Interviewer: The target is a YhcH/YjgK/YiaL family protein from Enterococcus: MEETQFEAHRNFVDLQIVLEGEEYIAWNKIGDLTEAIPYNAERDVQKFTGKDAHKMKMSEGMAYICFPWDGHKAVFHVDQPLRFKKAVIKLALN

The starting binder is a nanobody, numbered sequentially along its chain: QVQLVESGGGSVQAGGSLRLSCAASGSIGILDRMGWYRQAPGKQRELVAAIKSDGTPNYADFVKGRFTISRDNAKNTVYLQMNSLKPEDTAVYYCKAIERERGNPTIELYYWGQGTQVTVSS

Where do they meet?

Designer: Mainly along target residues R83 to I89, a strand. In the binder's CDR3, the backbones of T106, E108 and Y110 hydrogen-bond to those of target V88, K86 and F84, while binder I107 and L109 rest against target K85. All structures and binding effects here are computed, and only experiments could confirm them.

Interviewer: Taking that design as the parent, what do I98L and I107Y do?

Designer: Predicted binding is about the same, so the parent stays. Both sit in CDR3, but position 98 has no stable partner. Y107 keeps isoleucine's contacts with target K85 and A87 and also reaches L19, with no net benefit to the mutant.

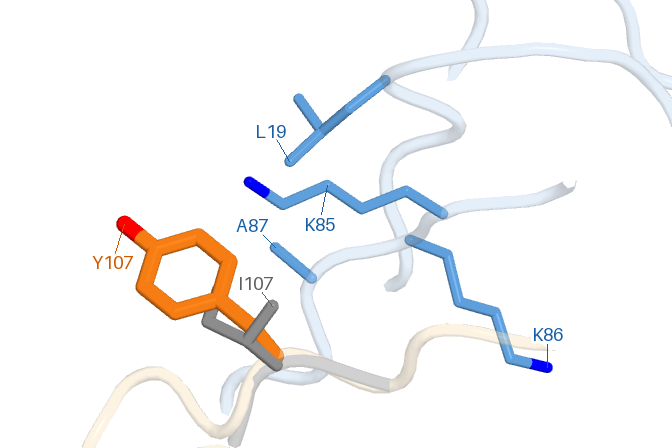
I107Y is shown with the old side chain gray, the new one orange, and target L19, K85, K86 and A87 blue. These views use one predicted model apiece and draw its polar contacts as dashes; the discussion ignores those that don't recur across predictions.

Interviewer: What about N58F in CDR2, with N104D and I107L?

Designer: The predicted effect is negative. In the parent, N58 grazes target T4, N104 bonds to the backbone of target K90, and I107 lies against the strand. The mutant cannot be placed reliably, so its contacts offer no explanation.

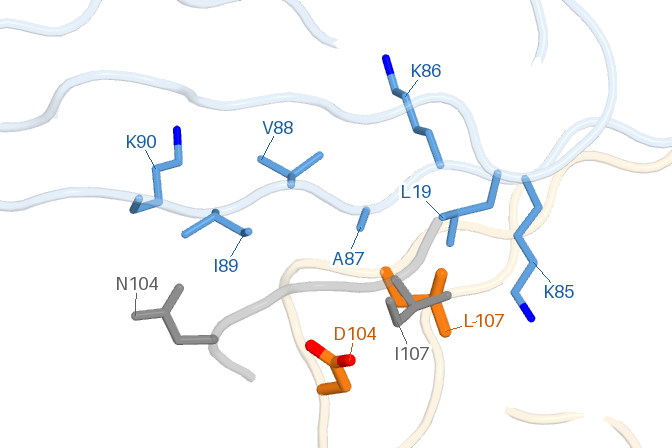
I107L and N104D are overlaid on the parent's pose, beside target L19 and K85 through K90.

Interviewer: And N58E with the CDR3 replacements R102N and L109I?

Designer: Predicted binding is stronger, and this becomes the parent. I109 touches target R83 as well as K85, and its branched shape generally suits strands. E58 and N102 have no stable partners. The binder shifts, giving up contacts with target I89 and K90, while its E101 forms a salt bridge with target K85 and its W112 pairs with the backbone of target L82. No single replacement can take the credit.

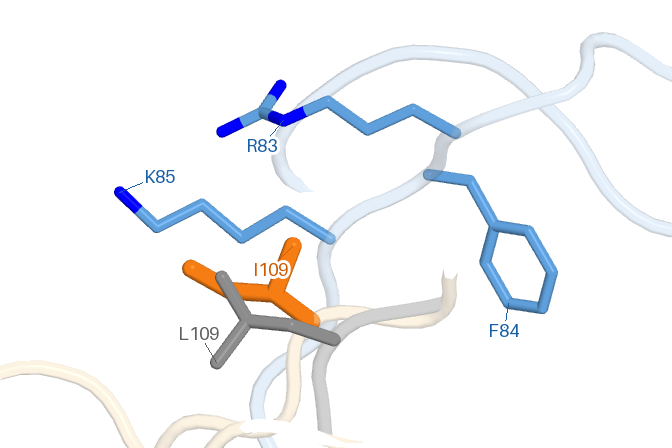
L109I appears beside target R83, F84 and K85.

Interviewer: How do T106S, Y110F and Y111K, all in CDR3, fare?

Designer: They are predicted to impair binding. The backbone bonds survive, but F110, lacking tyrosine's hydroxyl, loses target K86. K111 loses tyrosine's contact with target R83, perhaps because both are positive, and the binder's E101 salt bridge disappears.

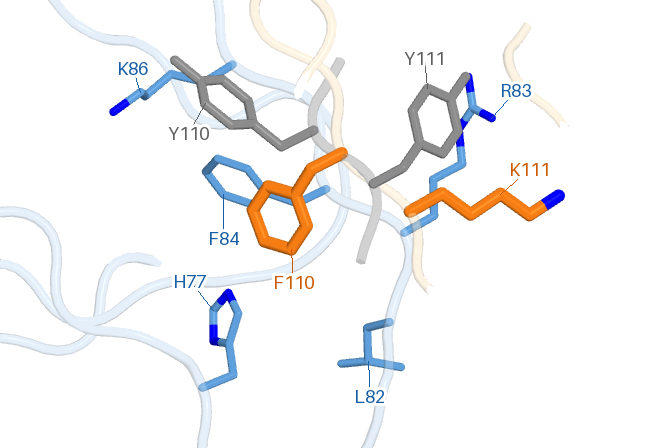
Y110F and Y111K are drawn with target H77, L82, R83, F84 and K86.

Interviewer: What follows from D32N in CDR1 and E108Q?

Designer: The predicted effect is positive, and both carry forward. Position 32 has no lasting contact, and Q108, like glutamate, bonds to the backbone of target K86 and touches V88. Binder I107 now reaches target L19, but these contacts don't show why removing negative charges should help.

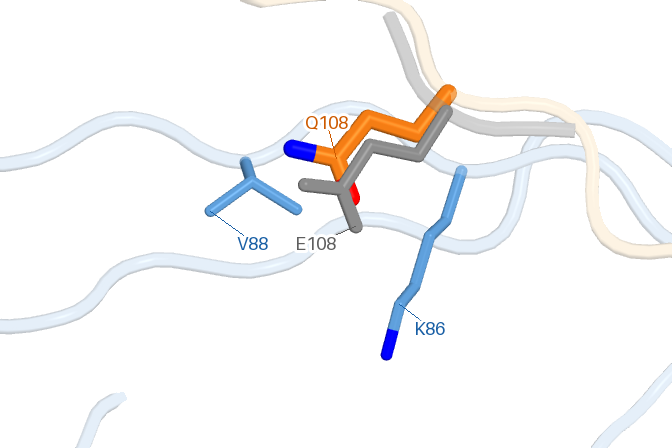
E108Q is shown beside target K86 and V88.

Interviewer: What about T106F with Y110E?

Designer: Predicted binding is much weaker. F106 gains target I89, and E110 forms a salt bridge with target K86, but it also lies near the negative target E23. That repulsion and the missing ring may outweigh the gains.

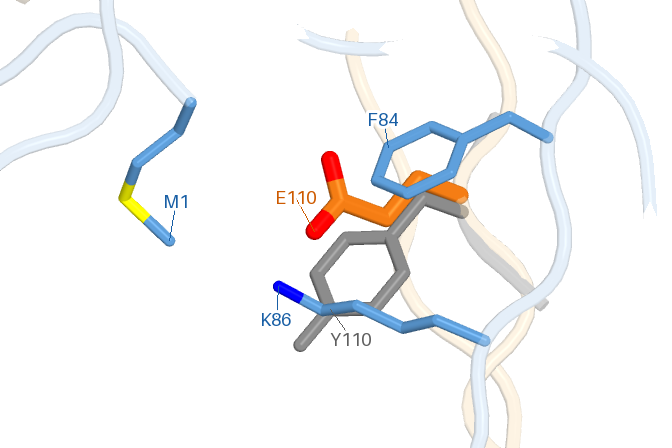
Y110E appears with target M1, F84 and K86.

Interviewer: And I109H, Y110R and Y111Q?

Designer: This mutant is less likely to bind, by the model. R110 forms a salt bridge with target E23 but leaves K86, and H109 loses target R83, which Q111 still touches. The binder shifts and its E101 bridge breaks, so the new charge pair seems insufficient compensation.

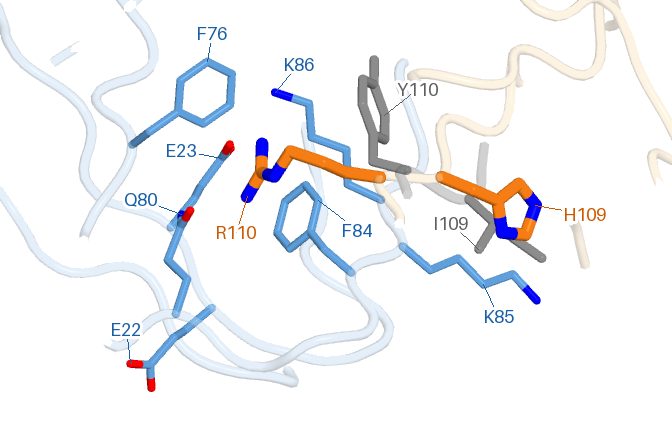
Y110R and I109H are drawn with target residues including E23, F76, F84, K85 and K86.

Interviewer: What happens with E58R, E101L and T106S?

Designer: They are predicted to be harmful. The parent's E58 now pairs with target R43, and arginine turns that attraction into repulsion. Uncharged L101 cannot bridge to target K85. The strand pairing also slips, with S106 bonding to target K90 instead of V88, and binder I107 loses its packing.

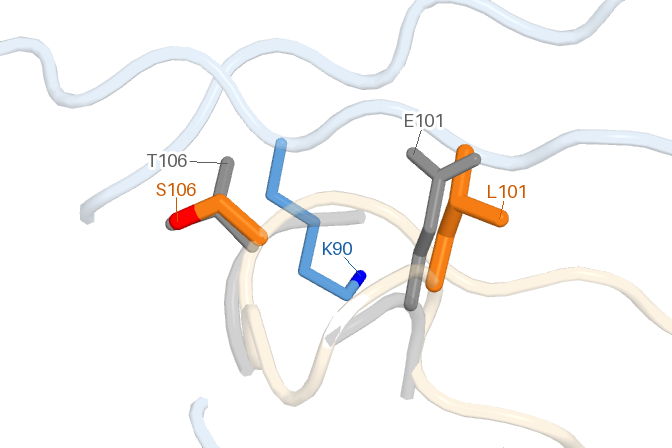
T106S and E101L are shown with target K90, with the parent overlaid on the new pose.

Interviewer: How about T106P, I107T and Y110H?

Designer: They are predicted to be harmless, though the parent stays. P106 retains the backbone bond, and T107 trades target L19 for K86. H110 touches target F84 and K86 as tyrosine does, suggesting that another polar ring can serve.

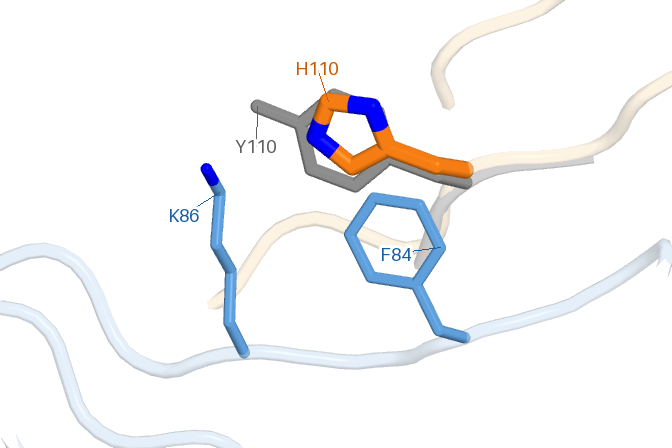
Y110H sits beside target F84 and K86.

Interviewer: And E101D, I109D and Y110V?

Designer: The predicted effect is strongly negative. D109 forms salt bridges with target R83 and K85, but the shorter D101 loses target K85, and V110 misses target K86. Charge pairing at 109 apparently cannot make up for those losses.

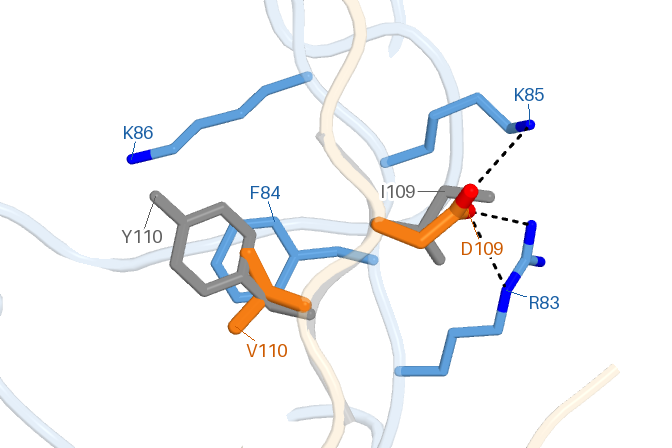
Y110V and I109D appear with target R83 through K86.

Interviewer: What do T106V, Y110E and Y111V do?

Designer: Predicted binding is weaker. CDR3 slides along the strand, so V106 pairs with target K90, E110 pairs with target K86, and V111 meets target K85. Binder E101 and I107 both lose target K85, which may make this alignment less favorable.

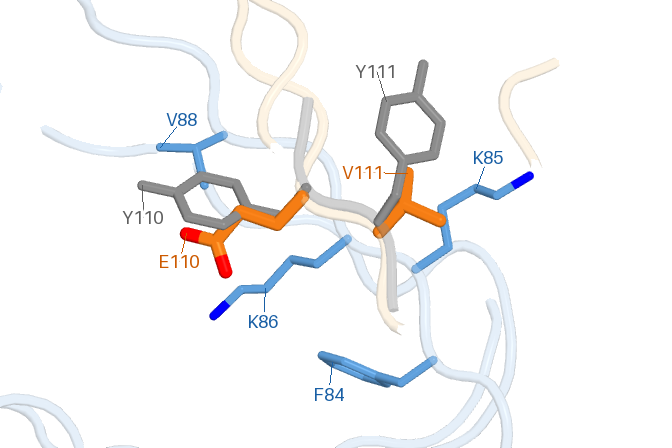
Y110E and Y111V are shown with target F84, K85, K86 and V88, with the parent overlaid on the new pose.

Interviewer: And T106L with Y110H?

Designer: Predicted binding is essentially unchanged, and the parent is kept. L106 holds the backbone bond to target V88, which needs no particular side chain, and histidine again preserves tyrosine's contacts.

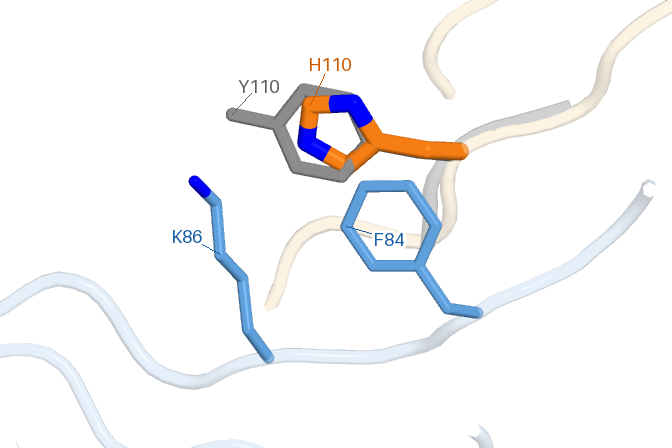
Y110H is drawn against target F84 and K86.

Interviewer: What about D54G and T56R in CDR2, with R100F in CDR3?

Designer: They are predicted to improve binding, making this mutant the parent. None of these positions has a lasting target contact before or after, so the gain is unexplained. An effect on loop shape or charge distribution is possible.

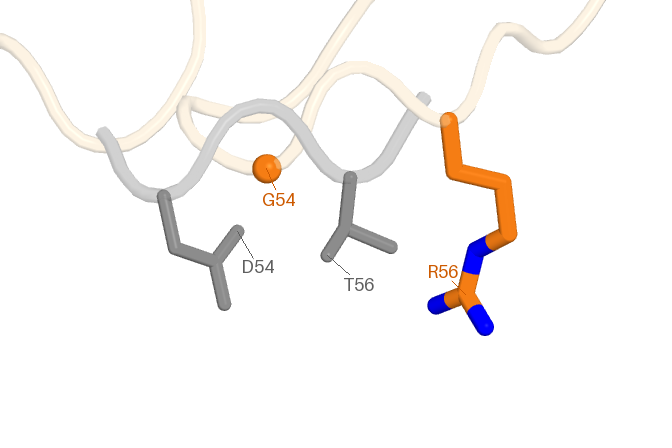
T56R and D54G are shown with no target residue near enough to draw.

Interviewer: How do T106V, Q108L and Y110L fare?

Designer: By the model, this mutant is far less likely to bind. The backbone pairing holds, but L108 touches target K86 instead of V88, L110 loses target K86, and the binder's E101 bridge goes. Purely hydrophobic side chains may suit this charged surface poorly.

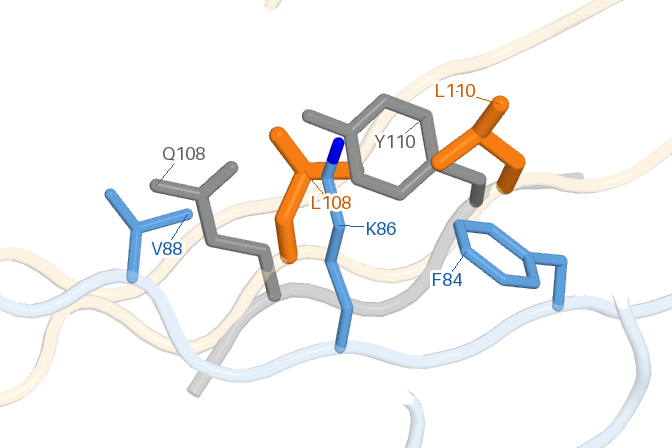
Y110L and Q108L appear beside target F84, K86 and V88.

Interviewer: And E58A, I109N and Y111H?

Designer: The predicted effect is negative. A58 removes a charge that, in this parent, lies near the similarly charged target E2. However, N109 loses target R83 and H111 only brushes it, so poorer packing around that arginine may be the cost.

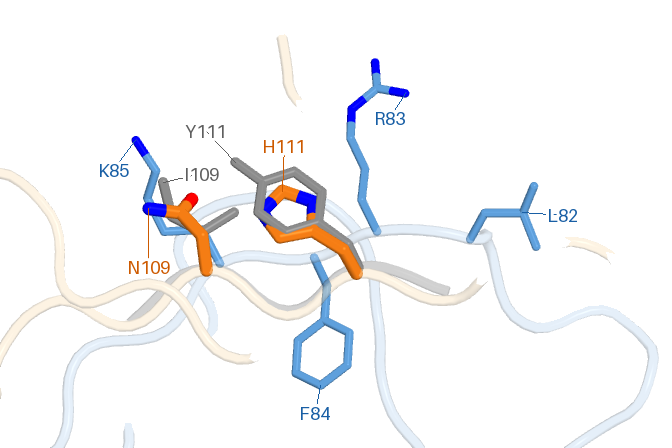
I109N and Y111H are drawn with target L82 through K85.

Interviewer: What about R33G in CDR1, with E101D and Y110N?

Designer: Together they are predicted to impair binding. Position 33 has no stable partner, and this time D101 keeps the bridge to target K85. The likelier causes are that N110 misses target K86 and that binder Y37 and K96 lose their bonds to target E3.

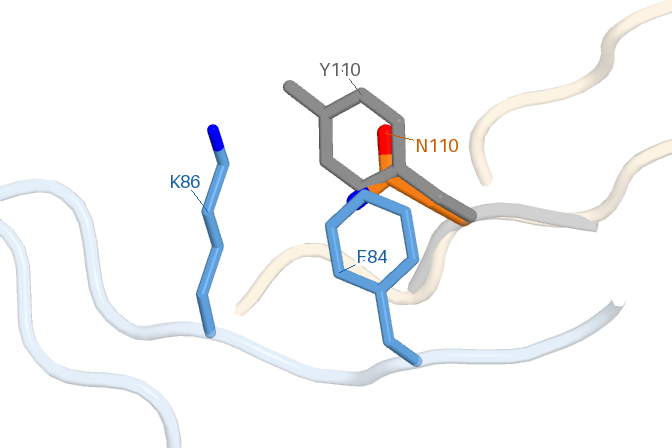
Y110N is shown with target F84 and K86.

Interviewer: What comes of Q108V, Y110E and Y111W?

Designer: Predicted binding is weaker. V108 and W111 preserve their predecessors' contacts, but E110 loses target K86 despite their opposite charges. The bonds to target E3 also disappear.

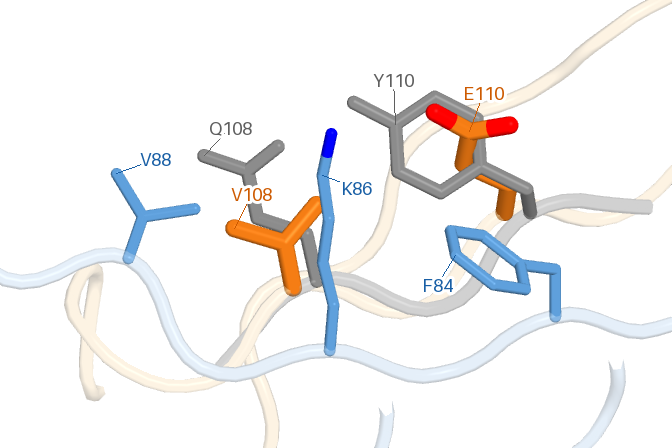
Y110E and Q108V appear with target F84, K86 and V88.

Interviewer: And Y110E with Y111V?

Designer: That pair is predicted to be very harmful. With both rings gone, position 110 loses target K86 and position 111 loses target R83. The binder shifts, and a salt bridge from its E58 to target R43 apparently fails to compensate.

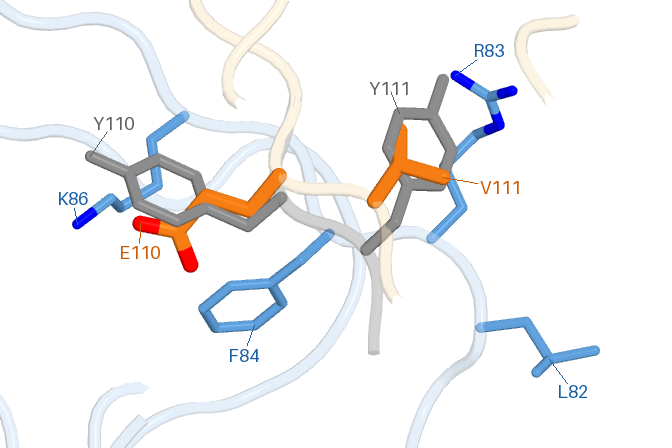
Y110E and Y111V are drawn beside target L82, R83, F84 and K86.

Interviewer: How about K52L in CDR2, with I109L and Y110W?

Designer: Predicted binding is far weaker. L52 removes a positive charge near target R43, but L109 loses target R83, and the bonds to target E3 break. W110 retains tyrosine's contacts, so those alone seem insufficient. Its bulk may disturb its neighbors, though the replacements cannot be separated.

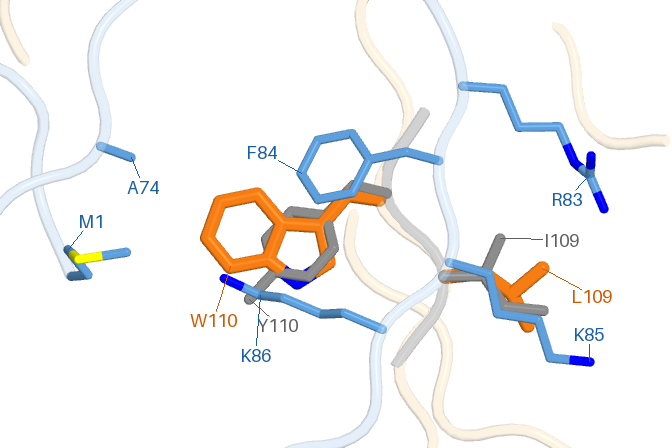
Y110W and I109L are shown with target M1, A74 and R83 through K86.

Interviewer: Which design comes out best overall?

Designer: The one carrying D32N, D54G, T56R, N58E, R100F, R102N, E108Q and L109I. Its predicted binding is much stronger than the starting design's, with moderate confidence in the modelled interface.

Its sequence is: QVQLVESGGGSVQAGGSLRLSCAASGSIGILNRMGWYRQAPGKQRELVAAIKSGGRPEYADFVKGRFTISRDNAKNTVYLQMNSLKPEDTAVYYCKAIEFENGNPTIQIYYWGQGTQVTVSS

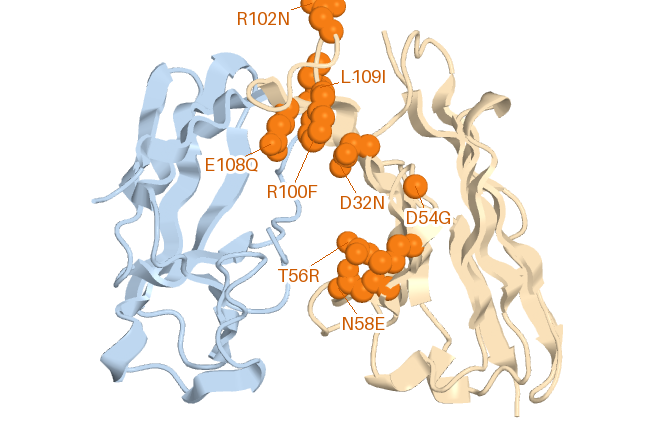
The final complex shows the target in pale blue and the binder in pale orange, with side chains that differ from the start as orange spheres.

Interviewer: What does this target want from a binder?

Designer: The predictions favor a CDR3 that pairs with the target's strand, with binder positions 106, 108, 110 and framework 112 bonded to the backbones of target V88, K86, F84 and L82. Along it, they favor isoleucine at 109 and tyrosine at 111 against target R83, and neutral glutamine at 108. Position 110 appears to need a medium-sized polar ring, tyrosine or histidine, spanning target F84 and K86. Positions 106 and 107 look more tolerant, accepting proline or leucine at 106 and tyrosine or threonine at 107. Around the strand, the favored design pairs binder E101 with target K85, and binder K96 and framework Y37 with target E3.

The predictions disfavor mutants with charged, aliphatic or oversized residues at 110, and those with phenylalanine or asparagine there. They also argue against shifting the strand pairing or trading packing for extra salt bridges. Since every mutant combines replacements, these preferences for individual positions remain inferences.